The binder, a nanobody, covered a surface of helices, strands and connecting loops on AseR, a helix-turn-helix transcriptional repressor from Moorellaceae. All structures and binding effects were predictions from assessing computer-built interfaces, and none was measured.

Target sequence: MTLKEWEKTFKALGQHLRLRIIALLAEQELCVCELEEILGITQPAISQHLRVLKEADLVWEEKVSQWVFYHLNKEKLAAVLQGWLAYLDVPLAEKKEFTADYHKLLQLLENPKVACRPPRKRGSKDGDR

Starting nanobody sequence: EVQLVESGGGLVQPGGSLRLSCAASGRTFSIIRMGWFRQAPGQEREFVALIKIKEDFTDYSDSAKGRFTISRDNAKNTVYLQMNSLKPEDTGVYFCAAKLKHDRGGDYWGQGTQVTVSS

In silico complex, binder last:
Amino acid sequence: MTLKEWEKTFKALGQHLRLRIIALLAEQELCVCELEEILGITQPAISQHLRVLKEADLVWEEKVSQWVFYHLNKEKLAAVLQGWLAYLDVPLAEKKEFTADYHKLLQLLENPKVACRPPRKRGSKDGDR
Amino acid sequence: EVQLVESGGGLVQPGGSLRLSCAASGRTFSIIRMGWFRQAPGQEREFVALIKIKEDFTDYSDSAKGRFTISRDNAKNTVYLQMNSLKPEDTGVYFCAAKLKHDRGGDYWGQGTQVTVSS
């Protein structure tokens, strides 16, 4: 997977209502009318959120009679999240898309003249909150 | 895997009744929905009824509403279709279908049972 592909999935997940939809679909497949009843928002709004999730391949549709049931693509979600963590475990030196960033990091670590002032506050208030 | 076995088909006169059964075996704990479909000769398979296994949800085709009732016995992993007021146009092979949780593939299908409504 690429950084752009991870970005697309994280953007699809990064909305409170879509996280609620995902959690509900992890429990059971649901149609738009059932999601409307549970979530208390309009069907057009739910359909718009489902479209975002579907475009990220996080949900899929099943037509049965007049019903469209939405299912969580749990395999895709697991693969994306696990792949991201595994990608972060690969040493930065081995990631070709980070060659320039890695070289800058090495220069910073070996050049003591580039220093960050440690944040420290005495007797006033906590500045790290 | 899931295996589905239909039974209860047969020949009946118009206005009569039949009860179809569909027994599921294998990974039955993963089944989230079951349903009935039918296929008349020379026609596409059409939806008849569905039932969700873990909640009170049923639905019917327009032709089945008011005449057919889908029900379940979860202890036996069995779904029933009670068909009343049968008509000649109800003739066909009735298939049981099951959908498994998290399975993006199609439904699992039984072999079908013949229903013939004729005077």

Numbering ran sequentially along each chain rather than following an antibody scheme. The target surface spanned Leu25 to Leu30, Glu34, and much of Asp57 to Lys74, mixing acidic, aromatic and aliphatic side chains. Every change was made in the binder, and each variant was compared with the reference, the best design up to that point. The first reference was the starting nanobody, which could not be placed reliably on AseR, so its contacts were unknown.

F57Y+D103G added a hydroxyl to a CDR2 ring and removed an acidic side chain from CDR3. Once these changes were introduced, the predicted interaction weakened. The pose remained uncertain, leaving no contacts to explain why.

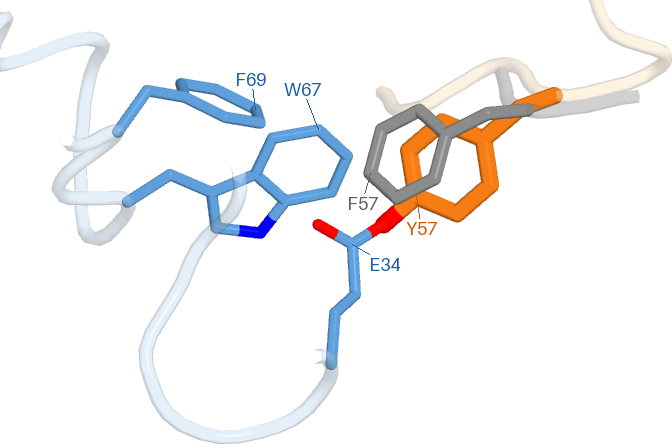
F57Y is shown near target Glu34, Trp67 and Phe69, with the old side chain gray, the new one orange and target residues blue. The close-ups each come from a single predicted structure, whose polar contacts are dashed; only those that persist from model to model count as bonds in the text.

L50F+F57Y+D107T combined two aromatic replacements in CDR2 with the loss of a CDR3 charge. Adding them was expected to make binding weaker, and no dependable pose emerged.

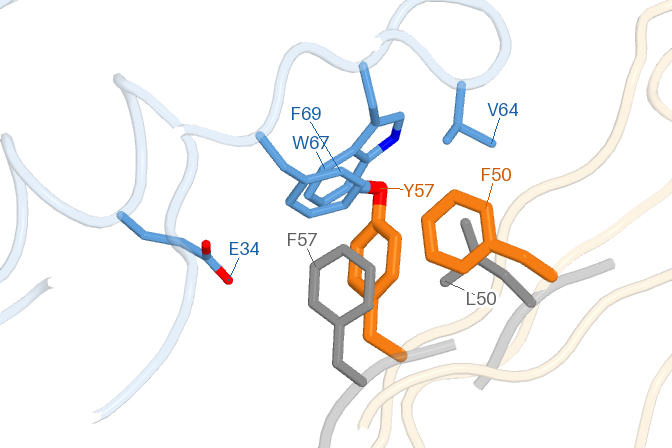
L50F and F57Y are shown with target Glu34, Val64, Trp67 and Phe69.

H102M+D103F made two adjacent polar CDR3 residues hydrophobic. Predicted binding was worse than that of the reference, and the added nonpolar surface found no well-defined site.

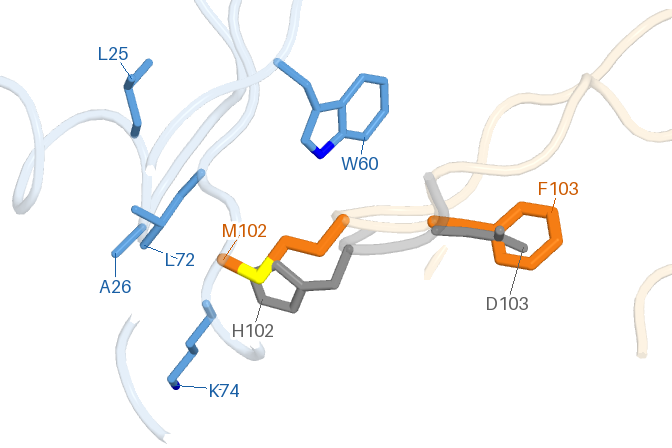
H102M+D103F is shown with target Leu25, Ala26, Trp60, Leu72 and Lys74.

I32Y+H102V placed an aromatic ring in CDR1 and a small branched residue in CDR3. With both in place, the modelled interaction weakened and the placement stayed unresolved.

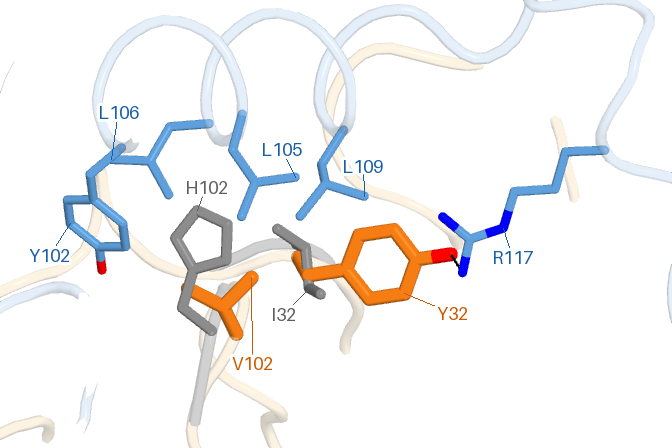
I32Y+H102V is shown near target Tyr102, Leu105, Leu106 and Leu109, with the old binder laid onto the new pose.

I32D+F57M brought an acid into CDR1 and exchanged the CDR2 ring for a flexible chain. The pair was predicted to loosen binding, again without a reliable structure to interpret.

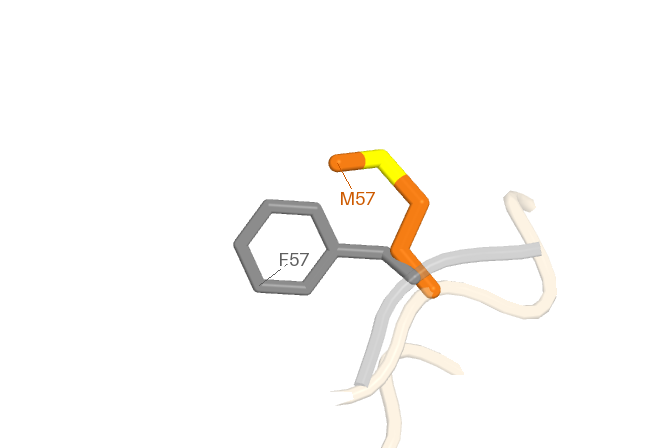
F57M is shown with the old binder laid onto the new pose and no target residue close enough to draw.

I32V+D107R shortened the same CDR1 residue and reversed a CDR3 charge. Computed binding fell below that of the reference, and the extra positive charge did not settle the pose.

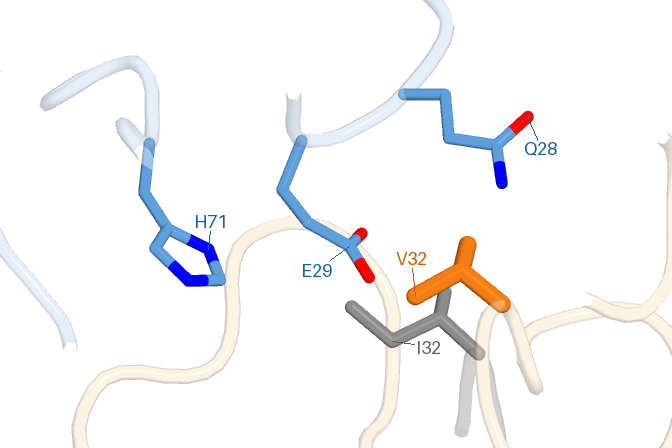
I32V is shown with target Gln28, Glu29 and His71.

I32F+F57I swapped the aliphatic and aromatic residues between CDR1 and CDR2. After the swap, the predicted interaction weakened, with the binder's position still in doubt.

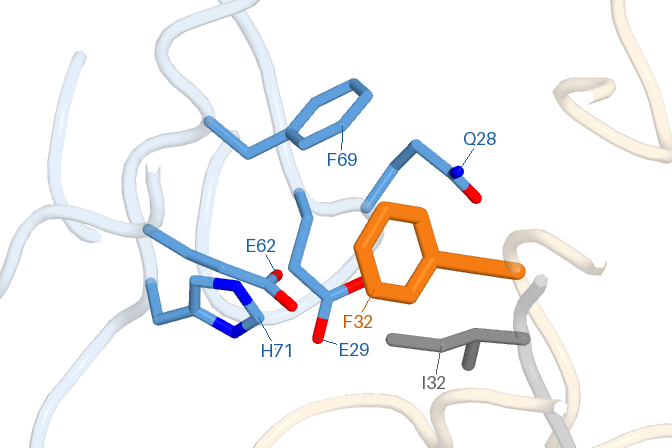
I32F is shown with target Gln28, Glu29, Glu62, Phe69 and His71.

H102I+D103N replaced the CDR3 histidine with a hydrophobic residue and neutralized its neighbor. This was expected to weaken binding, and the contacts were too uncertain to suggest a cause.

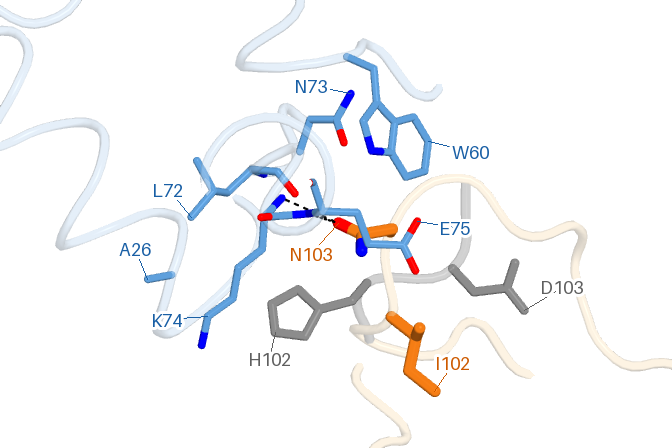
H102I+D103N is shown with target Ala26, Trp60 and Leu72 to Glu75.

R33L+D59L+K101G removed a charged side chain from each CDR. Modelled binding was poorer than that of the reference, with no trustworthy pose. The starting nanobody therefore remained the reference.

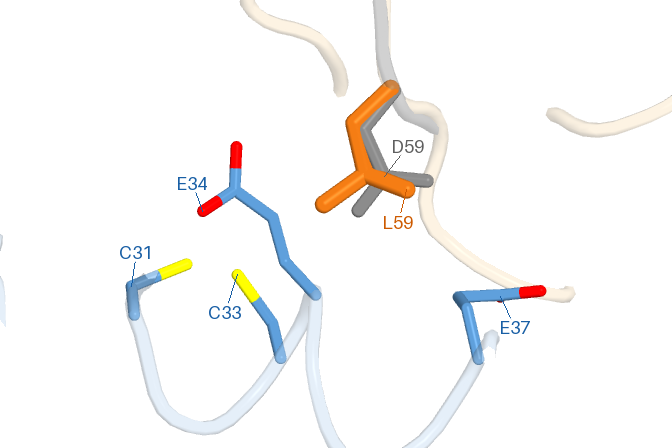
D59L is shown near target Cys31, Cys33, Glu34 and Glu37, with the old binder laid onto the new pose.

K52R exchanged a CDR2 lysine of unknown contacts for arginine. Once it was introduced, the predicted interaction strengthened, and the variant became the reference. A defined pose appeared, in which Arg52 formed salt bridges with the target's Glu29 and Glu34, hydrogen-bonded to the Glu29 backbone and lay against Phe69. Since the charge was unchanged, the gain probably came from the flat guanidinium group, which can donate hydrogen bonds in several directions while resting on a ring.

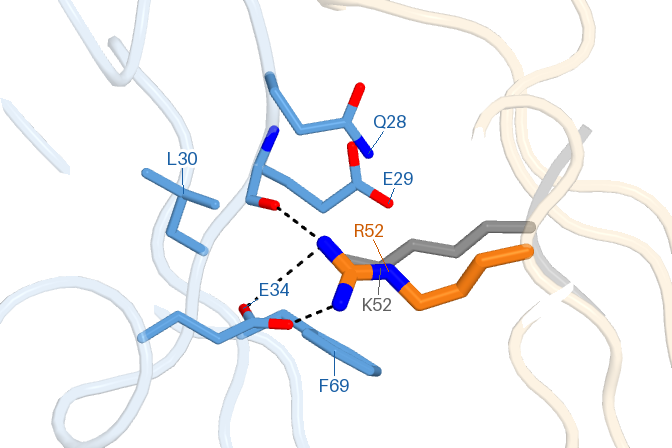
K52R is shown with target Gln28, Glu29, Leu30, Glu34 and Phe69.

R52A+D107E truncated that arginine and lengthened Asp107 in CDR3, which sat near the like-charged target Glu62. These changes were expected to make binding much weaker. The defined pose disappeared, most plausibly because alanine could supply none of the arginine's polar contacts, although the longer acid may have contributed.

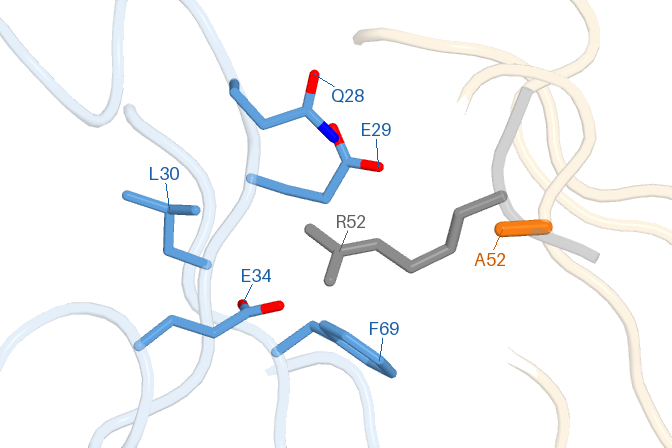
R52A is shown with target Gln28, Glu29, Leu30, Glu34 and Phe69.

K101R+D107L altered Asp107 along with Lys101 in CDR3, which hydrogen-bonded to the backbone of target Ala26 and Glu27 and packed against Glu27. Predicted binding was about level with that of the reference, which was retained. Arg101 kept only the Glu27 backbone bond, Leu107 grazed Glu62, and the binder's Arg33 gained packing on target Phe69. Relief of charge repulsion may have offset the contacts lost at position 101.

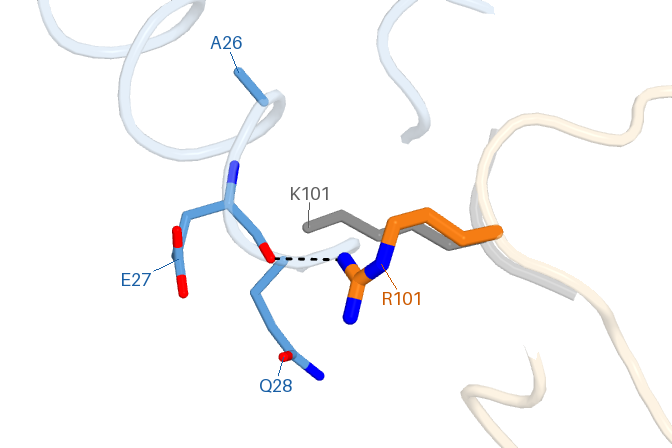
K101R is shown with target Ala26, Glu27 and Gln28.

K54R+E55I+K101R paired the same Lys101 change with two in CDR2, where Lys54 formed a salt bridge with target Glu27 and Glu55 only brushed Gln28. With these in place, the modelled interaction strengthened, and all three were carried forward. Arg54 kept the salt bridge and added a bond to the Glu27 backbone, Ile55 packed against Gln28, and Arg101 again bonded to the Glu27 backbone. The binder's Phe57 and Lys99 also gained packing on target Phe69 and Trp60, respectively. Replacing an acid with a nonpolar residue likely suited this glutamate-rich stretch, but no change was isolated.

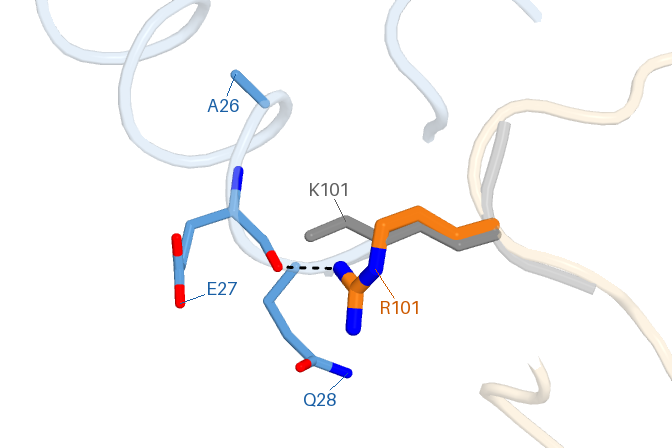
K101R is shown beside target Ala26, Glu27 and Gln28.

R33L+D59Y replaced Arg33 in CDR1, salt-bridged to target Glu62, and Asp59 in CDR2, which hydrogen-bonded to target Ser65, Gln66 and Trp67 and packed on Trp67. The pair was predicted to weaken binding greatly, and the binder no longer had a reliable pose. Leucine could not pair with an acid, and tyrosine was probably a poor substitute for a compact hydrogen-bond acceptor; either loss could have been responsible.

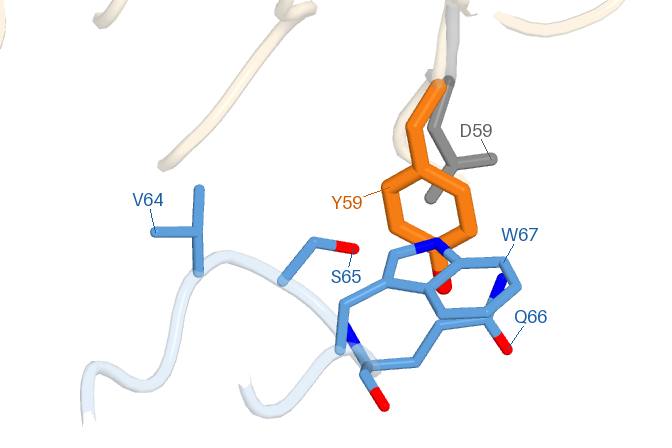
D59Y is shown near target Val64, Ser65, Gln66 and Trp67, with the variant laid onto the earlier design's pose.

K99R+D107L changed two CDR3 residues: Lys99, which rested against target Trp60, Glu62 and His71, and Asp107, still close to Glu62. Computed binding was better than that of the reference, and this variant replaced it. Arg99 kept the packing on Trp60 and His71 and formed a salt bridge with Glu62, which Leu107 touched only lightly. The binder's Arg54 lost its backbone bond to Glu27. Giving Glu62 a positive partner while removing a negative neighbor plausibly explained the gain, though the two contributions were not separated.

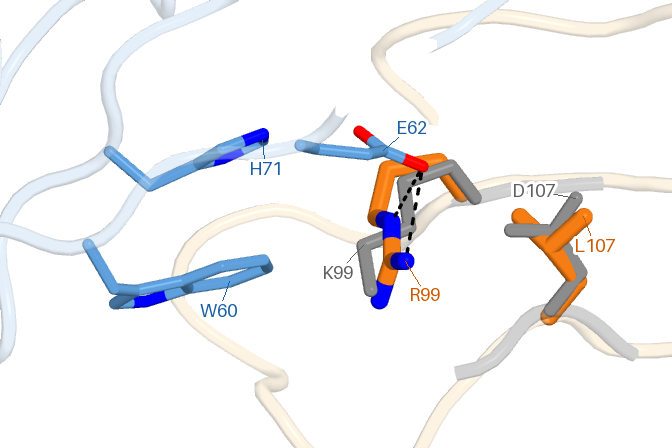
K99R+D107L is shown with target Trp60, Glu62 and His71.

R33E+L50H reversed the charge of Arg33, a partner of target Glu62, and put a polar ring in place of Leu50 in CDR2, which packed on target Val64. Once these were introduced, the predicted interaction weakened sharply, and the variant was dropped. Neither new residue held a steady contact, and the pose shifted. The binder's framework Phe47 left target Val64 and Ser65, while Arg52 moved to Glu62 and Val64, ceding its Glu29 backbone bond to Arg54. Repulsion from Glu62 and poorer nonpolar packing were both plausible causes.

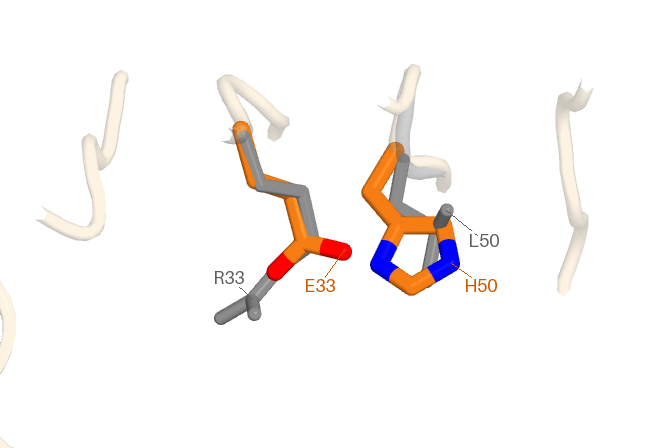
R33E+L50H is shown with the old binder laid onto the new pose and no target residue within drawing range.

I32L+I53W reshaped Ile32 in CDR1, which packed on target Glu29, and enlarged Ile53 in CDR2, which had no stable target contact. Adding them was expected to make binding tighter, and both were kept. Leu32 packed against Gln28 as well as Glu29, and the binder's Arg33 gained a salt bridge with Glu29 and packing on Phe69. Trp53 made no lasting contact, so the contacts did not explain any part it played. Leucine's shape may have suited this loop, but the earlier changes at position 32 were paired with others and lacked a defined pose, offering no clean comparison.

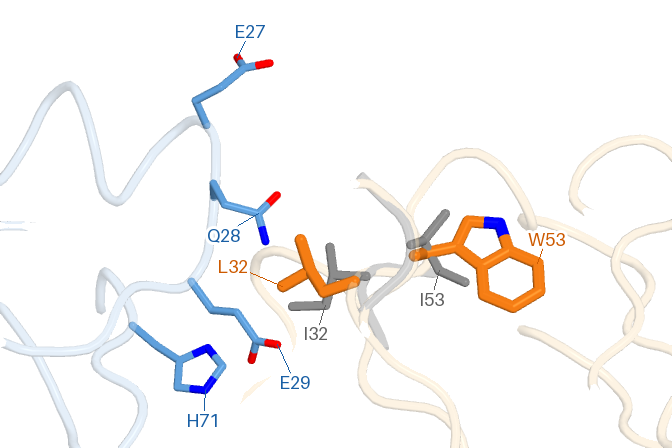
I32L+I53W is shown with target Glu27, Gln28, Glu29 and His71.

This variant was the best overall and carried I32L+K52R+I53W+K54R+E55I+K99R+K101R+D107L. Its predicted binding was far better than that of the starting nanobody, although confidence in the interface was only moderate.

Final nanobody sequence: EVQLVESGGGLVQPGGSLRLSCAASGRTFSILRMGWFRQAPGQEREFVALIRWRIDFTDYSDSAKGRFTISRDNAKNTVYLQMNSLKPEDTGVYFCAARLRHDRGGLYWGQGTQVTVSS

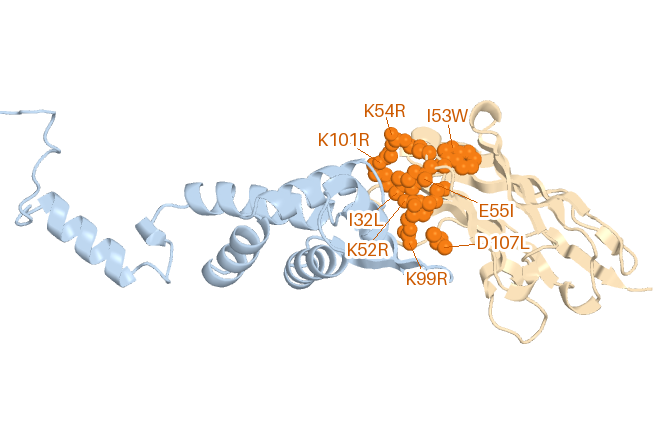
The final complex is shown with the target pale blue, the binder pale orange and side chains that differ from the start as orange spheres.

Overall, the predictions favored arginines facing the target's acids, especially where an aromatic ring lay alongside. Binder Arg52, between target Glu29, Glu34 and Phe69, was the only change supported in isolation. Arg33 paired with Glu29 and Glu62, Arg99 with Glu62 beside Trp60 and His71, Arg54 with Glu27, and the unchanged Arg104 with Asp57. Binder Arg101 and His102 donated hydrogen bonds to the backbone of target Glu27 and Ala26, though arginine showed no clear advantage over lysine at 101.

Around these polar contacts, the favored design used aliphatic residues at binder positions 32 and 55 against target Gln28, Phe47 and Leu50 against Val64, and Phe57 against Trp67 and Phe69. It also kept one small acid, Asp59, for hydrogen bonds to Ser65 and Trp67. On evidence mostly from combined changes, the predictions argued against removing the charge at 33 or 52, placing acids near target Glu62, and replacing the binder's Leu50, Phe57, Asp59 or His102 with the alternatives tried.